# Antibody Fv designs against a phage tail protein

The target is a phage tail protein from Enterobacteriaceae: MAWGIQTWDANGNANNYGINPVNVVGTFRLNKNQITGDYKFTVPLGCKLDVMPVSLNFAFDTTARRRFVISGGTVSVKDGAGYYGVDADQASEVFCLVIAVRV

The starting Fv, numbered sequentially along each chain, is: VH: EVQLVESGGGLVQPGGSLRLSCAASGFDIEYSPTHWVRQAPGKGLEWVASIPPPVGDTSYADSVKGRFTISADTSKNTAYLQMNSLRAEDTAVYYCARIGFDDDDDDDSELKYYWGQGTLVTVSS VL: DIQMTQSPSSLSASVGDRVTITCRASQSIDDALAWYQQKPGSAPSLLIYSASTLGSGVPSRFSGSRSGTDFTLTISSLQPEDFATYYCQQRLSTGIWTFGQGTKVEIK

Predicted complex (target, then binder):
Amino acid sequence: MAWGIQTWDANGNANNYGINPVNVVGTFRLNKNQITGDYKFTVPLGCKLDVMPVSLNFAFDTTARRRFVISGGTVSVKDGAGYYGVDADQASEVFCLVIAVRV
Amino acid sequence: EVQLVESGGGLVQPGGSLRLSCAASGFDIEYSPTHWVRQAPGKGLEWVASIPPPVGDTSYADSVKGRFTISADTSKNTAYLQMNSLRAEDTAVYYCARIGFDDDDDDDSELKYYWGQGTLVTVSS
Amino acid sequence: DIQMTQSPSSLSASVGDRVTITCRASQSIDDALAWYQQKPGSAPSLLIYSASTLGSGVPSRFSGSRSGTDFTLTISSLQPEDFATYYCQQRLSTGIWTFGQGTKVEIK
């Protein structure tokens, strides 16, 4: 479904209990130090994908880095070696939301 | 066309100090750390230290913590390894090395591994 | 603290032989493993990166593979120029590297 109603609590957290948010097309999970993976999703008409990693814990004990590359309906996790800055993320344990963004 | 050139090696007595330099030239692979790796005569490769580009945490092998300090001067595109309280077991060829990507927007990106030629440090009475 | 255990420490082989060298990581490093060749008096030269990707200009007789935390370098048909020392290296951490102990490949 490409549309719906989104609701939030007083802190701005989504609270649509028991229903999927309308702009989320899928999810996947990455382990600490995971730097590879291909995750495929259906792209809604008129949209492109983006990814929102959500930290499951603080991962100050890792210096491994990863980056996300999105091509069509595929979200790829790639090695962040050689990138130390805004182009690569710490390879922490994360829950990733895959969202559709209107173009 | 990226080159790493080490310098500053030589003969030093135990307890002495040396400063090694790693000068980079060519296109700057700005977002990769500079690493020092050493190799004692007839022995394997041992990672020594790293410094990330302009902001970040330095890292050291346990064998050199408290005695060696890695630093960088970005205006000279040069990293340094200050070696204090040298011991006979620090005798080695010291290499500097870096890893980077050619292209950050493509899954066909090739990693580039850059190593200097090495500089010999001899710690002997 | 990631340790790399490389085996064997040395081997003797003839030209044309298939040679296999292994490294085991003490924990998962995904595919962040490189293989190097080193000849006396020279810096290490890259053979394989990302566990299985051939470096630029490296002959196709070299290949790398991964099974979990076990990594393998294979030389399908040993050539005279392949007598050298080989090292594996983990680079999962962008700030800390670990090398295997090395494998010296000698003429039988």

All structures and binding changes here are a computational model's predictions, not observations.

## Light Phe32 and Asn94

Phenylalanine in place of light Ala32 (CDR-L1), with asparagine in place of light Thr94 (CDR-L3): a better predicted binder. Where alanine only grazes target Ile35, the ring lies against target Asn33, Ile35 and Ala64, probably burying more nonpolar surface. Light Asn94 retains a hydrogen bond to target Thr63 but gives up threonine's contact with Arg65.

The Fv shifts, bringing heavy Ser109 and Leu111 to target Arg67 and Asp79, while light Asp30 loses its hold on target Ile35. Both replacements enter the template, the best design so far.

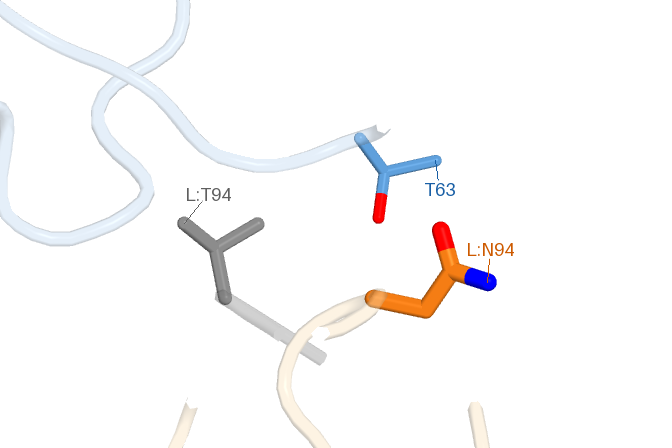
Asparagine in place of light Thr94 near target Thr63, with the old binder laid onto the new pose; old side chains are gray, new ones orange and target residues blue. Throughout, dashed lines are the polar contacts of just the one model drawn; the text goes by what most predictions agree on, which may be fewer bonds.

## Heavy Asn101 and light Glu32

Here asparagine in place of heavy Phe101 (CDR-H3) and glutamate in place of light Phe32 lower predicted binding sharply. In the template, heavy Phe101 covers target Arg67, Gly80, Ala81 and Tyr83. The variant cannot be placed reliably, plausibly because polar groups substitute poorly for both buried rings. The template stands.

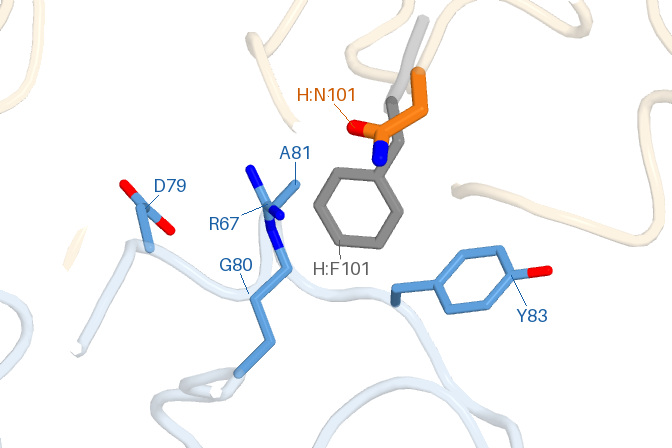
Asparagine in place of heavy Phe101, laid onto the template's pose near target Arg67, Ala81 and Tyr83.

## Heavy Lys55 and light Leu32

Binding-wise, the variant with lysine in place of heavy Val55 (CDR-H2) and leucine in place of light Phe32 is predicted to be severely impaired. Heavy Val55 has no lasting target contact to lose. Leucine may fill the site around target Ile35 less well than a flat ring, but without a dependable pose the added charge cannot be excluded. Neither replacement is kept.

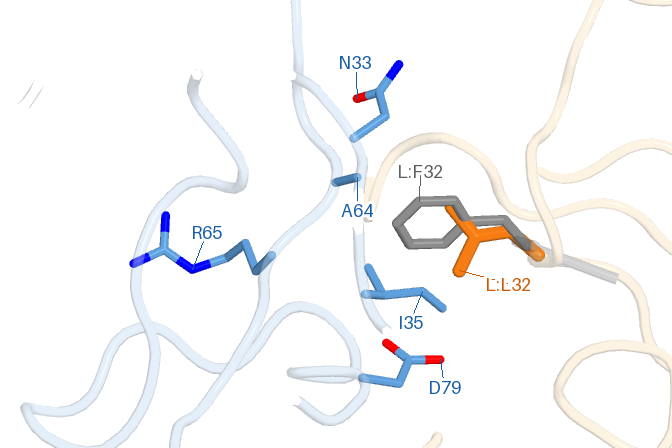
Leucine in place of light Phe32, with target Asn33, Ile35 and Ala64.

## Heavy Gln101 and light Trp32, His50 and Ser92

This design carries glutamine in place of heavy Phe101, tryptophan in place of light Phe32, histidine in place of light Ser50 (CDR-L2) and serine in place of light Leu92, and is predicted to underperform the template. Its pose is uncertain. The larger light-chain side chains could crowd target Ile35 and Asp79, while light Leu92's contact with target Asn33 and the heavy-chain ring are put at risk. The design is set aside.

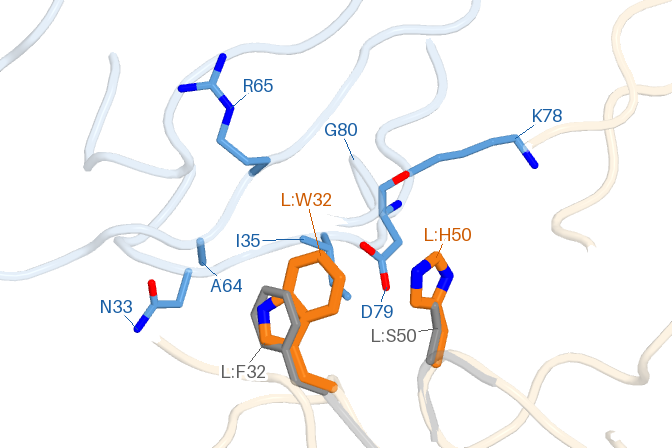
Tryptophan and histidine in place of light Phe32 and Ser50, laid onto the template's pose near target Ile35 and Asp79.

## Light Ala32, Tyr91 and Pro93

Alanine in place of light Phe32, tyrosine in place of light Arg91 and proline in place of light Ser93: a far worse predicted binder. The template's ring against target Ile35 and its salt bridge from light Arg91 to target Asp79 disappear together, and proline may constrain CDR-L3. No convincing pose emerges to separate these effects, and the template remains.

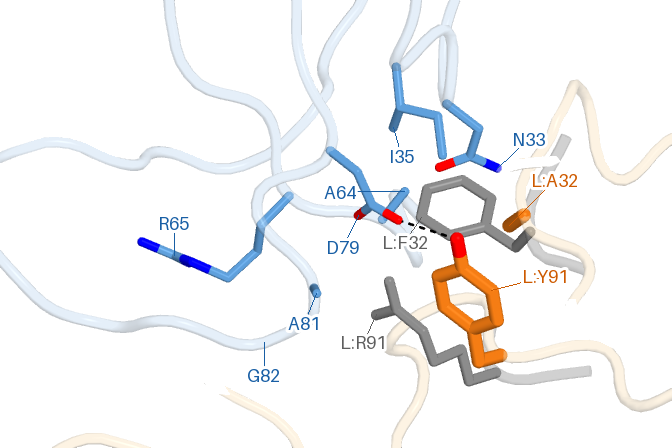
Alanine and tyrosine in place of light Phe32 and Arg91, with target Ile35, Asp79 and Ala81.

## Heavy Tyr111 and light Gln91

Here tyrosine in place of heavy Leu111 and glutamine in place of light Arg91 greatly lower expected binding. Both original residues meet target Asp79, and the leucine also touches Ala81. Losing the charge pair while adding bulk beside it may unsettle this patch, though the variant's geometry is unresolved. Neither replacement is adopted.

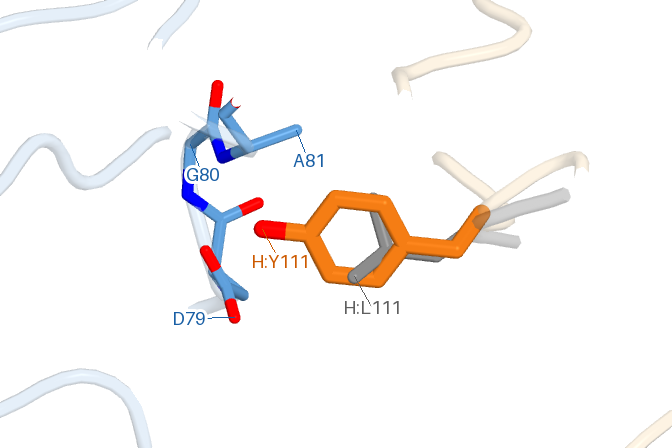
Tyrosine in place of heavy Leu111, laid onto the template's pose near target Asp79, Gly80 and Ala81.

## Heavy Val33, Asn52 and Pro101

The variant with valine in place of heavy Pro33, asparagine in place of heavy Pro52 and proline in place of heavy Phe101 has impaired predicted binding. Valine, which has the backbone NH that proline lacks, forms a main-chain hydrogen bond with target Gly82, and the asparagine bonds to target Tyr84.

However, heavy Pro101 keeps only target Tyr83 from the ring's footprint, heavy Pro53 leaves target Tyr84, and light Asp31 leaves target Ile35 and Thr36. These losses apparently outweigh the gains, so the template stays.

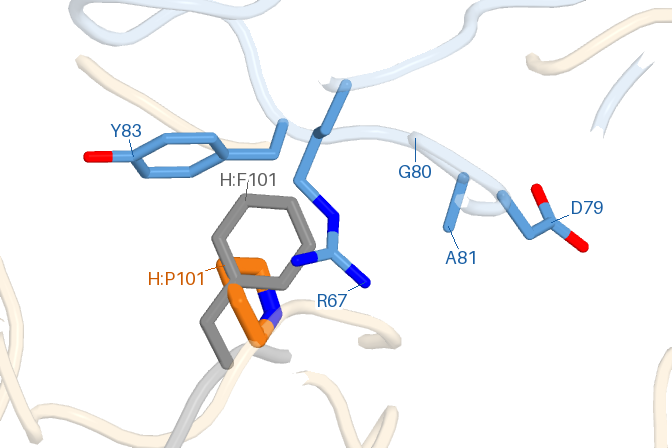
Proline in place of heavy Phe101, with target Arg67, Ala81 and Tyr83.

## Heavy Trp31 and Trp101

Carrying tryptophan in place of both heavy Tyr31 (CDR-H1) and heavy Phe101, the Fv falls far below the template in predicted binding. Both original rings rest against target Tyr83. The larger indoles may not fit around it together, although no trustworthy pose confirms this. Both are discarded.

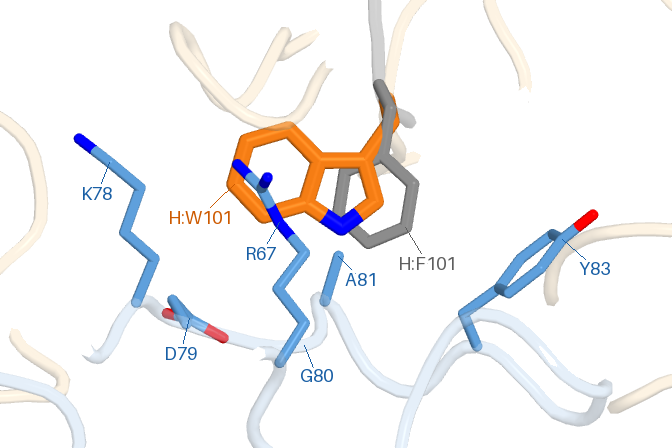
Tryptophan in place of heavy Phe101, laid onto the template's pose near target Arg67 and Tyr83.

## Heavy Thr32, Ser101 and Ile106 and light Asp94

Threonine in place of heavy Ser32, serine in place of heavy Phe101, isoleucine in place of heavy Asp106 and aspartate in place of light Asn94: a much weaker predicted binder. Heavy Ser32 and Asp106 have little or no target contact. Removing the heavy ring and putting a charge near target Thr63 are therefore likelier causes, but the binding mode is undetermined. The template is retained.

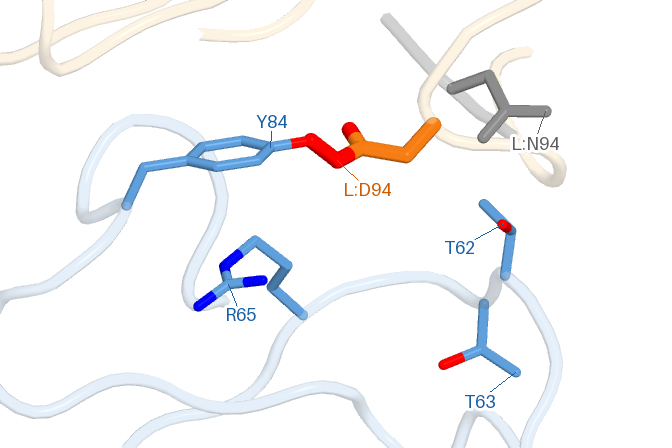
Aspartate in place of light Asn94, with target Thr63, Arg65 and Tyr84.

## Light Ile32 and His91

Here isoleucine in place of light Phe32 and histidine in place of light Arg91 lower modelled binding steeply. The Fv finds no settled position. Branched isoleucine may mimic the ring poorly at target Ile35, and the shorter, mostly neutral histidine is unlikely to reproduce the salt bridge to target Asp79. Neither is kept.

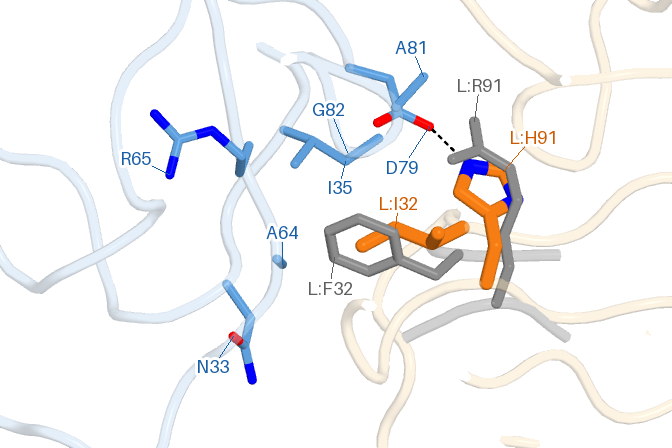
Isoleucine and histidine in place of light Phe32 and Arg91, with target Ile35, Ala64 and Asp79.

## Heavy Tyr32, Val33 and Asp110

With tyrosine in place of heavy Ser32, valine in place of heavy Pro33 and aspartate in place of heavy Glu110, predicted binding is essentially unchanged. Tyrosine lies against target Tyr83, which serine merely brushes. Valine bonds to the backbone of target Gly82 and reaches Tyr84, while either acid only skims target Arg67. Heavy Phe101 loses target Ala81 and light Asp30 loses target Asn33, perhaps cancelling the gains. The template stands.

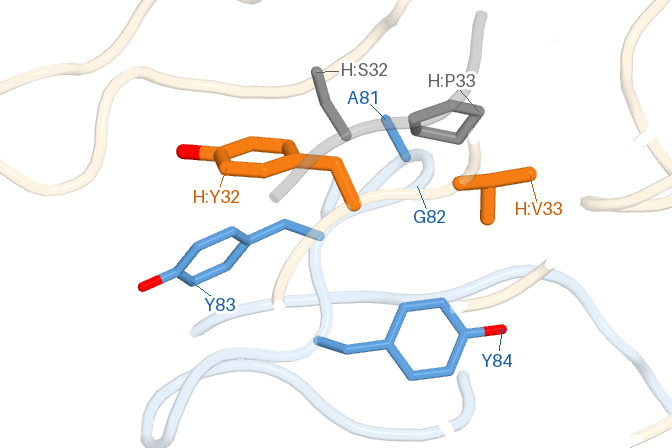
Tyrosine and valine in place of heavy Ser32 and Pro33, with target Gly82, Tyr83 and Tyr84.

## Heavy Tyr32, Val33 and Pro101

This design carries tyrosine in place of heavy Ser32, valine in place of heavy Pro33 and proline in place of heavy Phe101, and is predicted to outperform the template. Tyrosine and valine again engage target Gly82 to Tyr84. Proline touches target Arg67 and Tyr83, and heavy Ser109 reaches target Lys78, though light Asp30 and Asp31 lose contacts.

Tyrosine and valine bring no gain in the preceding design, nor do valine and proline alongside heavy Asn52. Compact proline may suit target Tyr83 once another ring arrives from CDR-H1. All three join the template.

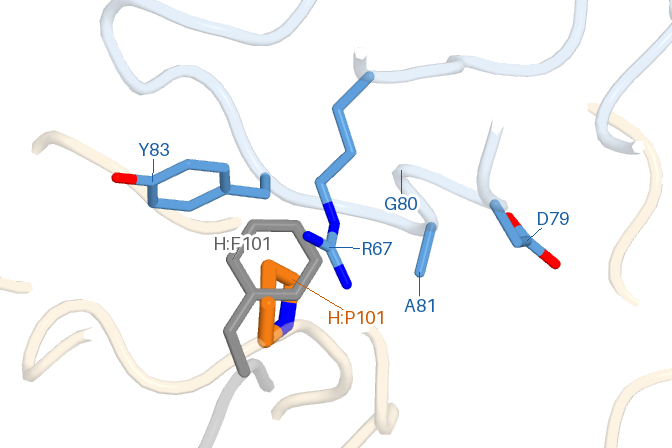
Proline in place of heavy Phe101, with target Arg67, Gly80, Ala81 and Tyr83.

## Heavy Asn32 and light Ala32 and Thr94

Asparagine in place of heavy Tyr32, alanine in place of light Phe32 and threonine in place of light Asn94: a worse predicted binder. The smaller side chains only graze target Tyr83 and Ile35. Light Thr94 regains its backbone bond to target Thr63, and light Asp30 returns to target Ile35 and Thr36, but these contacts seem not to repay the loss of both rings. The template remains.

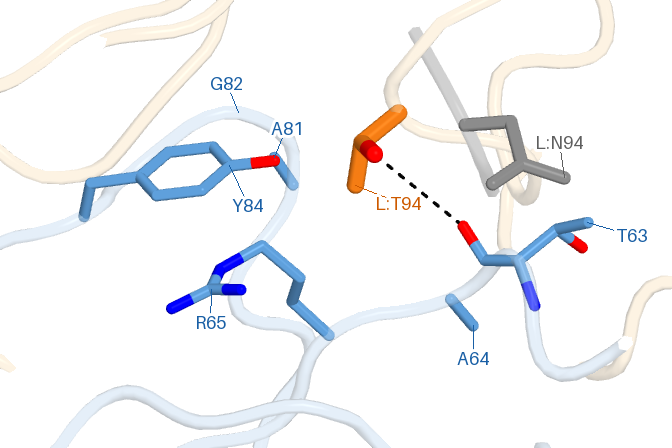
Threonine in place of light Asn94 near target Thr63, Ala64 and Arg65, with the old binder laid onto the new pose.

## Heavy Arg31 and Ser32 and light Phe92 and Asp93

Here arginine in place of heavy Tyr31, serine in place of heavy Tyr32, phenylalanine in place of light Leu92 and aspartate in place of light Ser93 lower predicted binding drastically. Heavy Arg31 preserves the backbone bond with target Tyr84, but both tyrosines' packing against Tyr83 is gone. Heavy Pro52 and Pro101 also lose contacts, and the light positions stay marginal. Uncovering target Tyr83 is the likeliest cost, and nothing is carried forward.

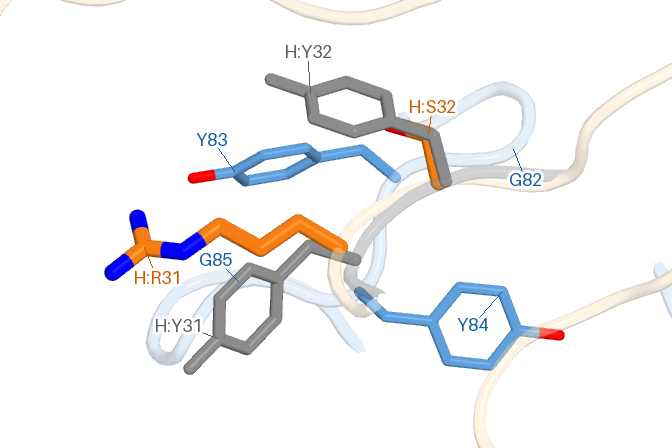
Arginine and serine in place of heavy Tyr31 and Tyr32, with target Gly82, Tyr83 and Tyr84.

## Heavy Gly103 and light Gly91

The variant with glycine in place of both heavy Asp103 and light Arg91 is greatly impaired in expected binding. Glycine can supply neither the side-chain contact with target Tyr83 nor the salt bridge to target Asp79, and it may loosen both loops. No reliable complex is predicted, and the template stays.

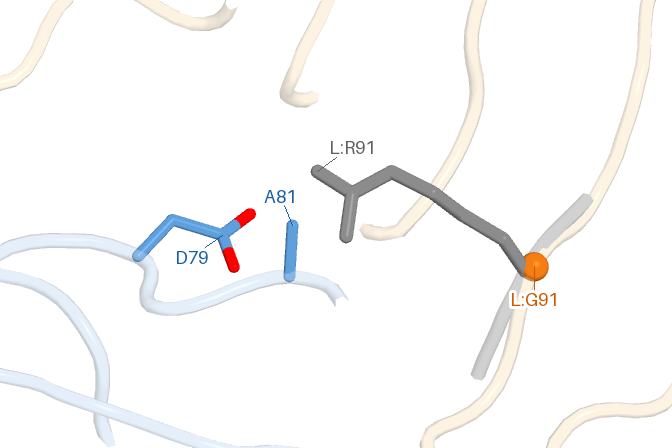
Glycine in place of light Arg91, laid onto the template's pose near target Asp79 and Ala81.

## Heavy Gly109 and Asp110 and light Tyr91 and Leu95

Carrying glycine in place of heavy Ser109, aspartate in place of heavy Glu110, tyrosine in place of light Arg91 and leucine in place of light Gly95, the Fv surpasses the template in predicted binding. Tyrosine trades the salt bridge for a hydrogen bond to target Asp79 and adds packing against Ala81. The other new residues make only glancing contacts, but heavy Asp107 now forms a salt bridge with target Arg67, and light Asn94 bonds to the backbone of target Gly82.

No replacement can take sole credit. Still, light 91 evidently need not be charged, so tyrosine's earlier setback may reflect its companions, light Ala32 and Pro93. All four enter the template.

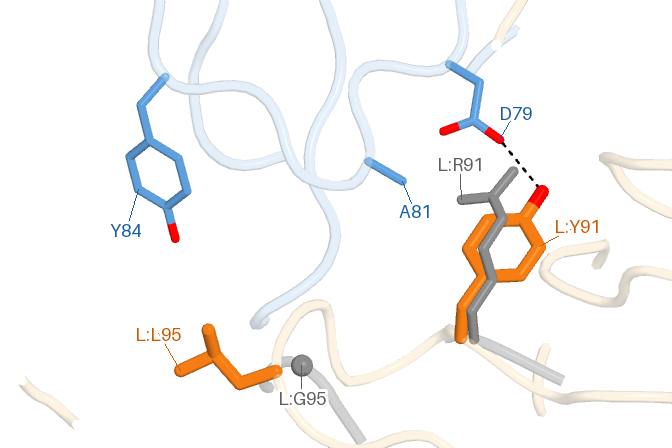
Tyrosine and leucine in place of light Arg91 and Gly95, with target Asp79, Ala81 and Tyr84.

## Heavy Glu111 and light Gln92

Glutamate in place of heavy Leu111, with glutamine in place of light Leu92: no appreciable change in predicted binding. Glutamate still lies against target Asp79, exchanges Ala81 for Gly80 and brings like charges together. The backbone bond to target Thr63 passes from light 92 to light Ser93. The contacts do not explain why the repulsion appears tolerated. The template is retained.

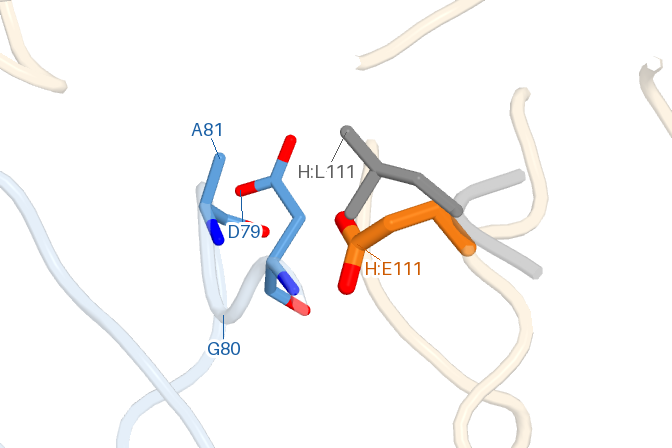
Glutamate in place of heavy Leu111, with target Asp79, Gly80 and Ala81.

## What the target asks of a binder

The best design carries heavy Tyr32, Val33, Pro101, Gly109 and Asp110 with light Phe32, Tyr91, Asn94 and Leu95. It is predicted to bind far better than the starting Fv, with moderate confidence in its interface.

Its sequence is: VH: EVQLVESGGGLVQPGGSLRLSCAASGFDIEYYVTHWVRQAPGKGLEWVASIPPPVGDTSYADSVKGRFTISADTSKNTAYLQMNSLRAEDTAVYYCARIGPDDDDDDDGDLKYYWGQGTLVTVSS VL: DIQMTQSPSSLSASVGDRVTITCRASQSIDDFLAWYQQKPGSAPSLLIYSASTLGSGVPSRFSGSRSGTDFTLTISSLQPEDFATYYCQQYLSNLIWTFGQGTKVEIK

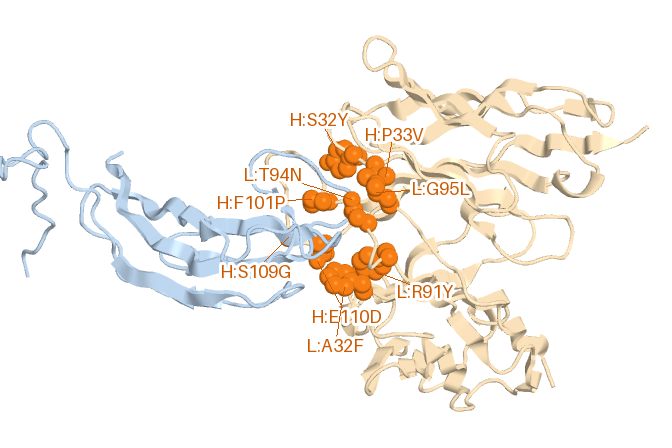
The final complex, with the target pale blue, the binder pale orange and side chains that differ from the start as orange spheres.

The predictions favor close cover of the target's Gly82 to Tyr84 loop: tyrosine at heavy 32 and compact proline at heavy 101 against Tyr83, prolines at heavy 52 and 53 against Tyr84, and backbone hydrogen bonds from heavy Tyr31 and Val33. They also favor phenylalanine at light 32 against target Asn33, Ile35 and Ala64. Target Asp79 is best served by a long hydrogen-bond donor at light 91, with tyrosine also covering Ala81, while target Arg67 pairs with an acid at heavy 107.

The predictions disfavor replacing light Phe32, stripping the rings from CDR-H1, shortening light 91 to glutamine, histidine or glycine, and putting polar residues or tryptophan at heavy 101. Because every design changes several residues, these preferences are inferred from combinations.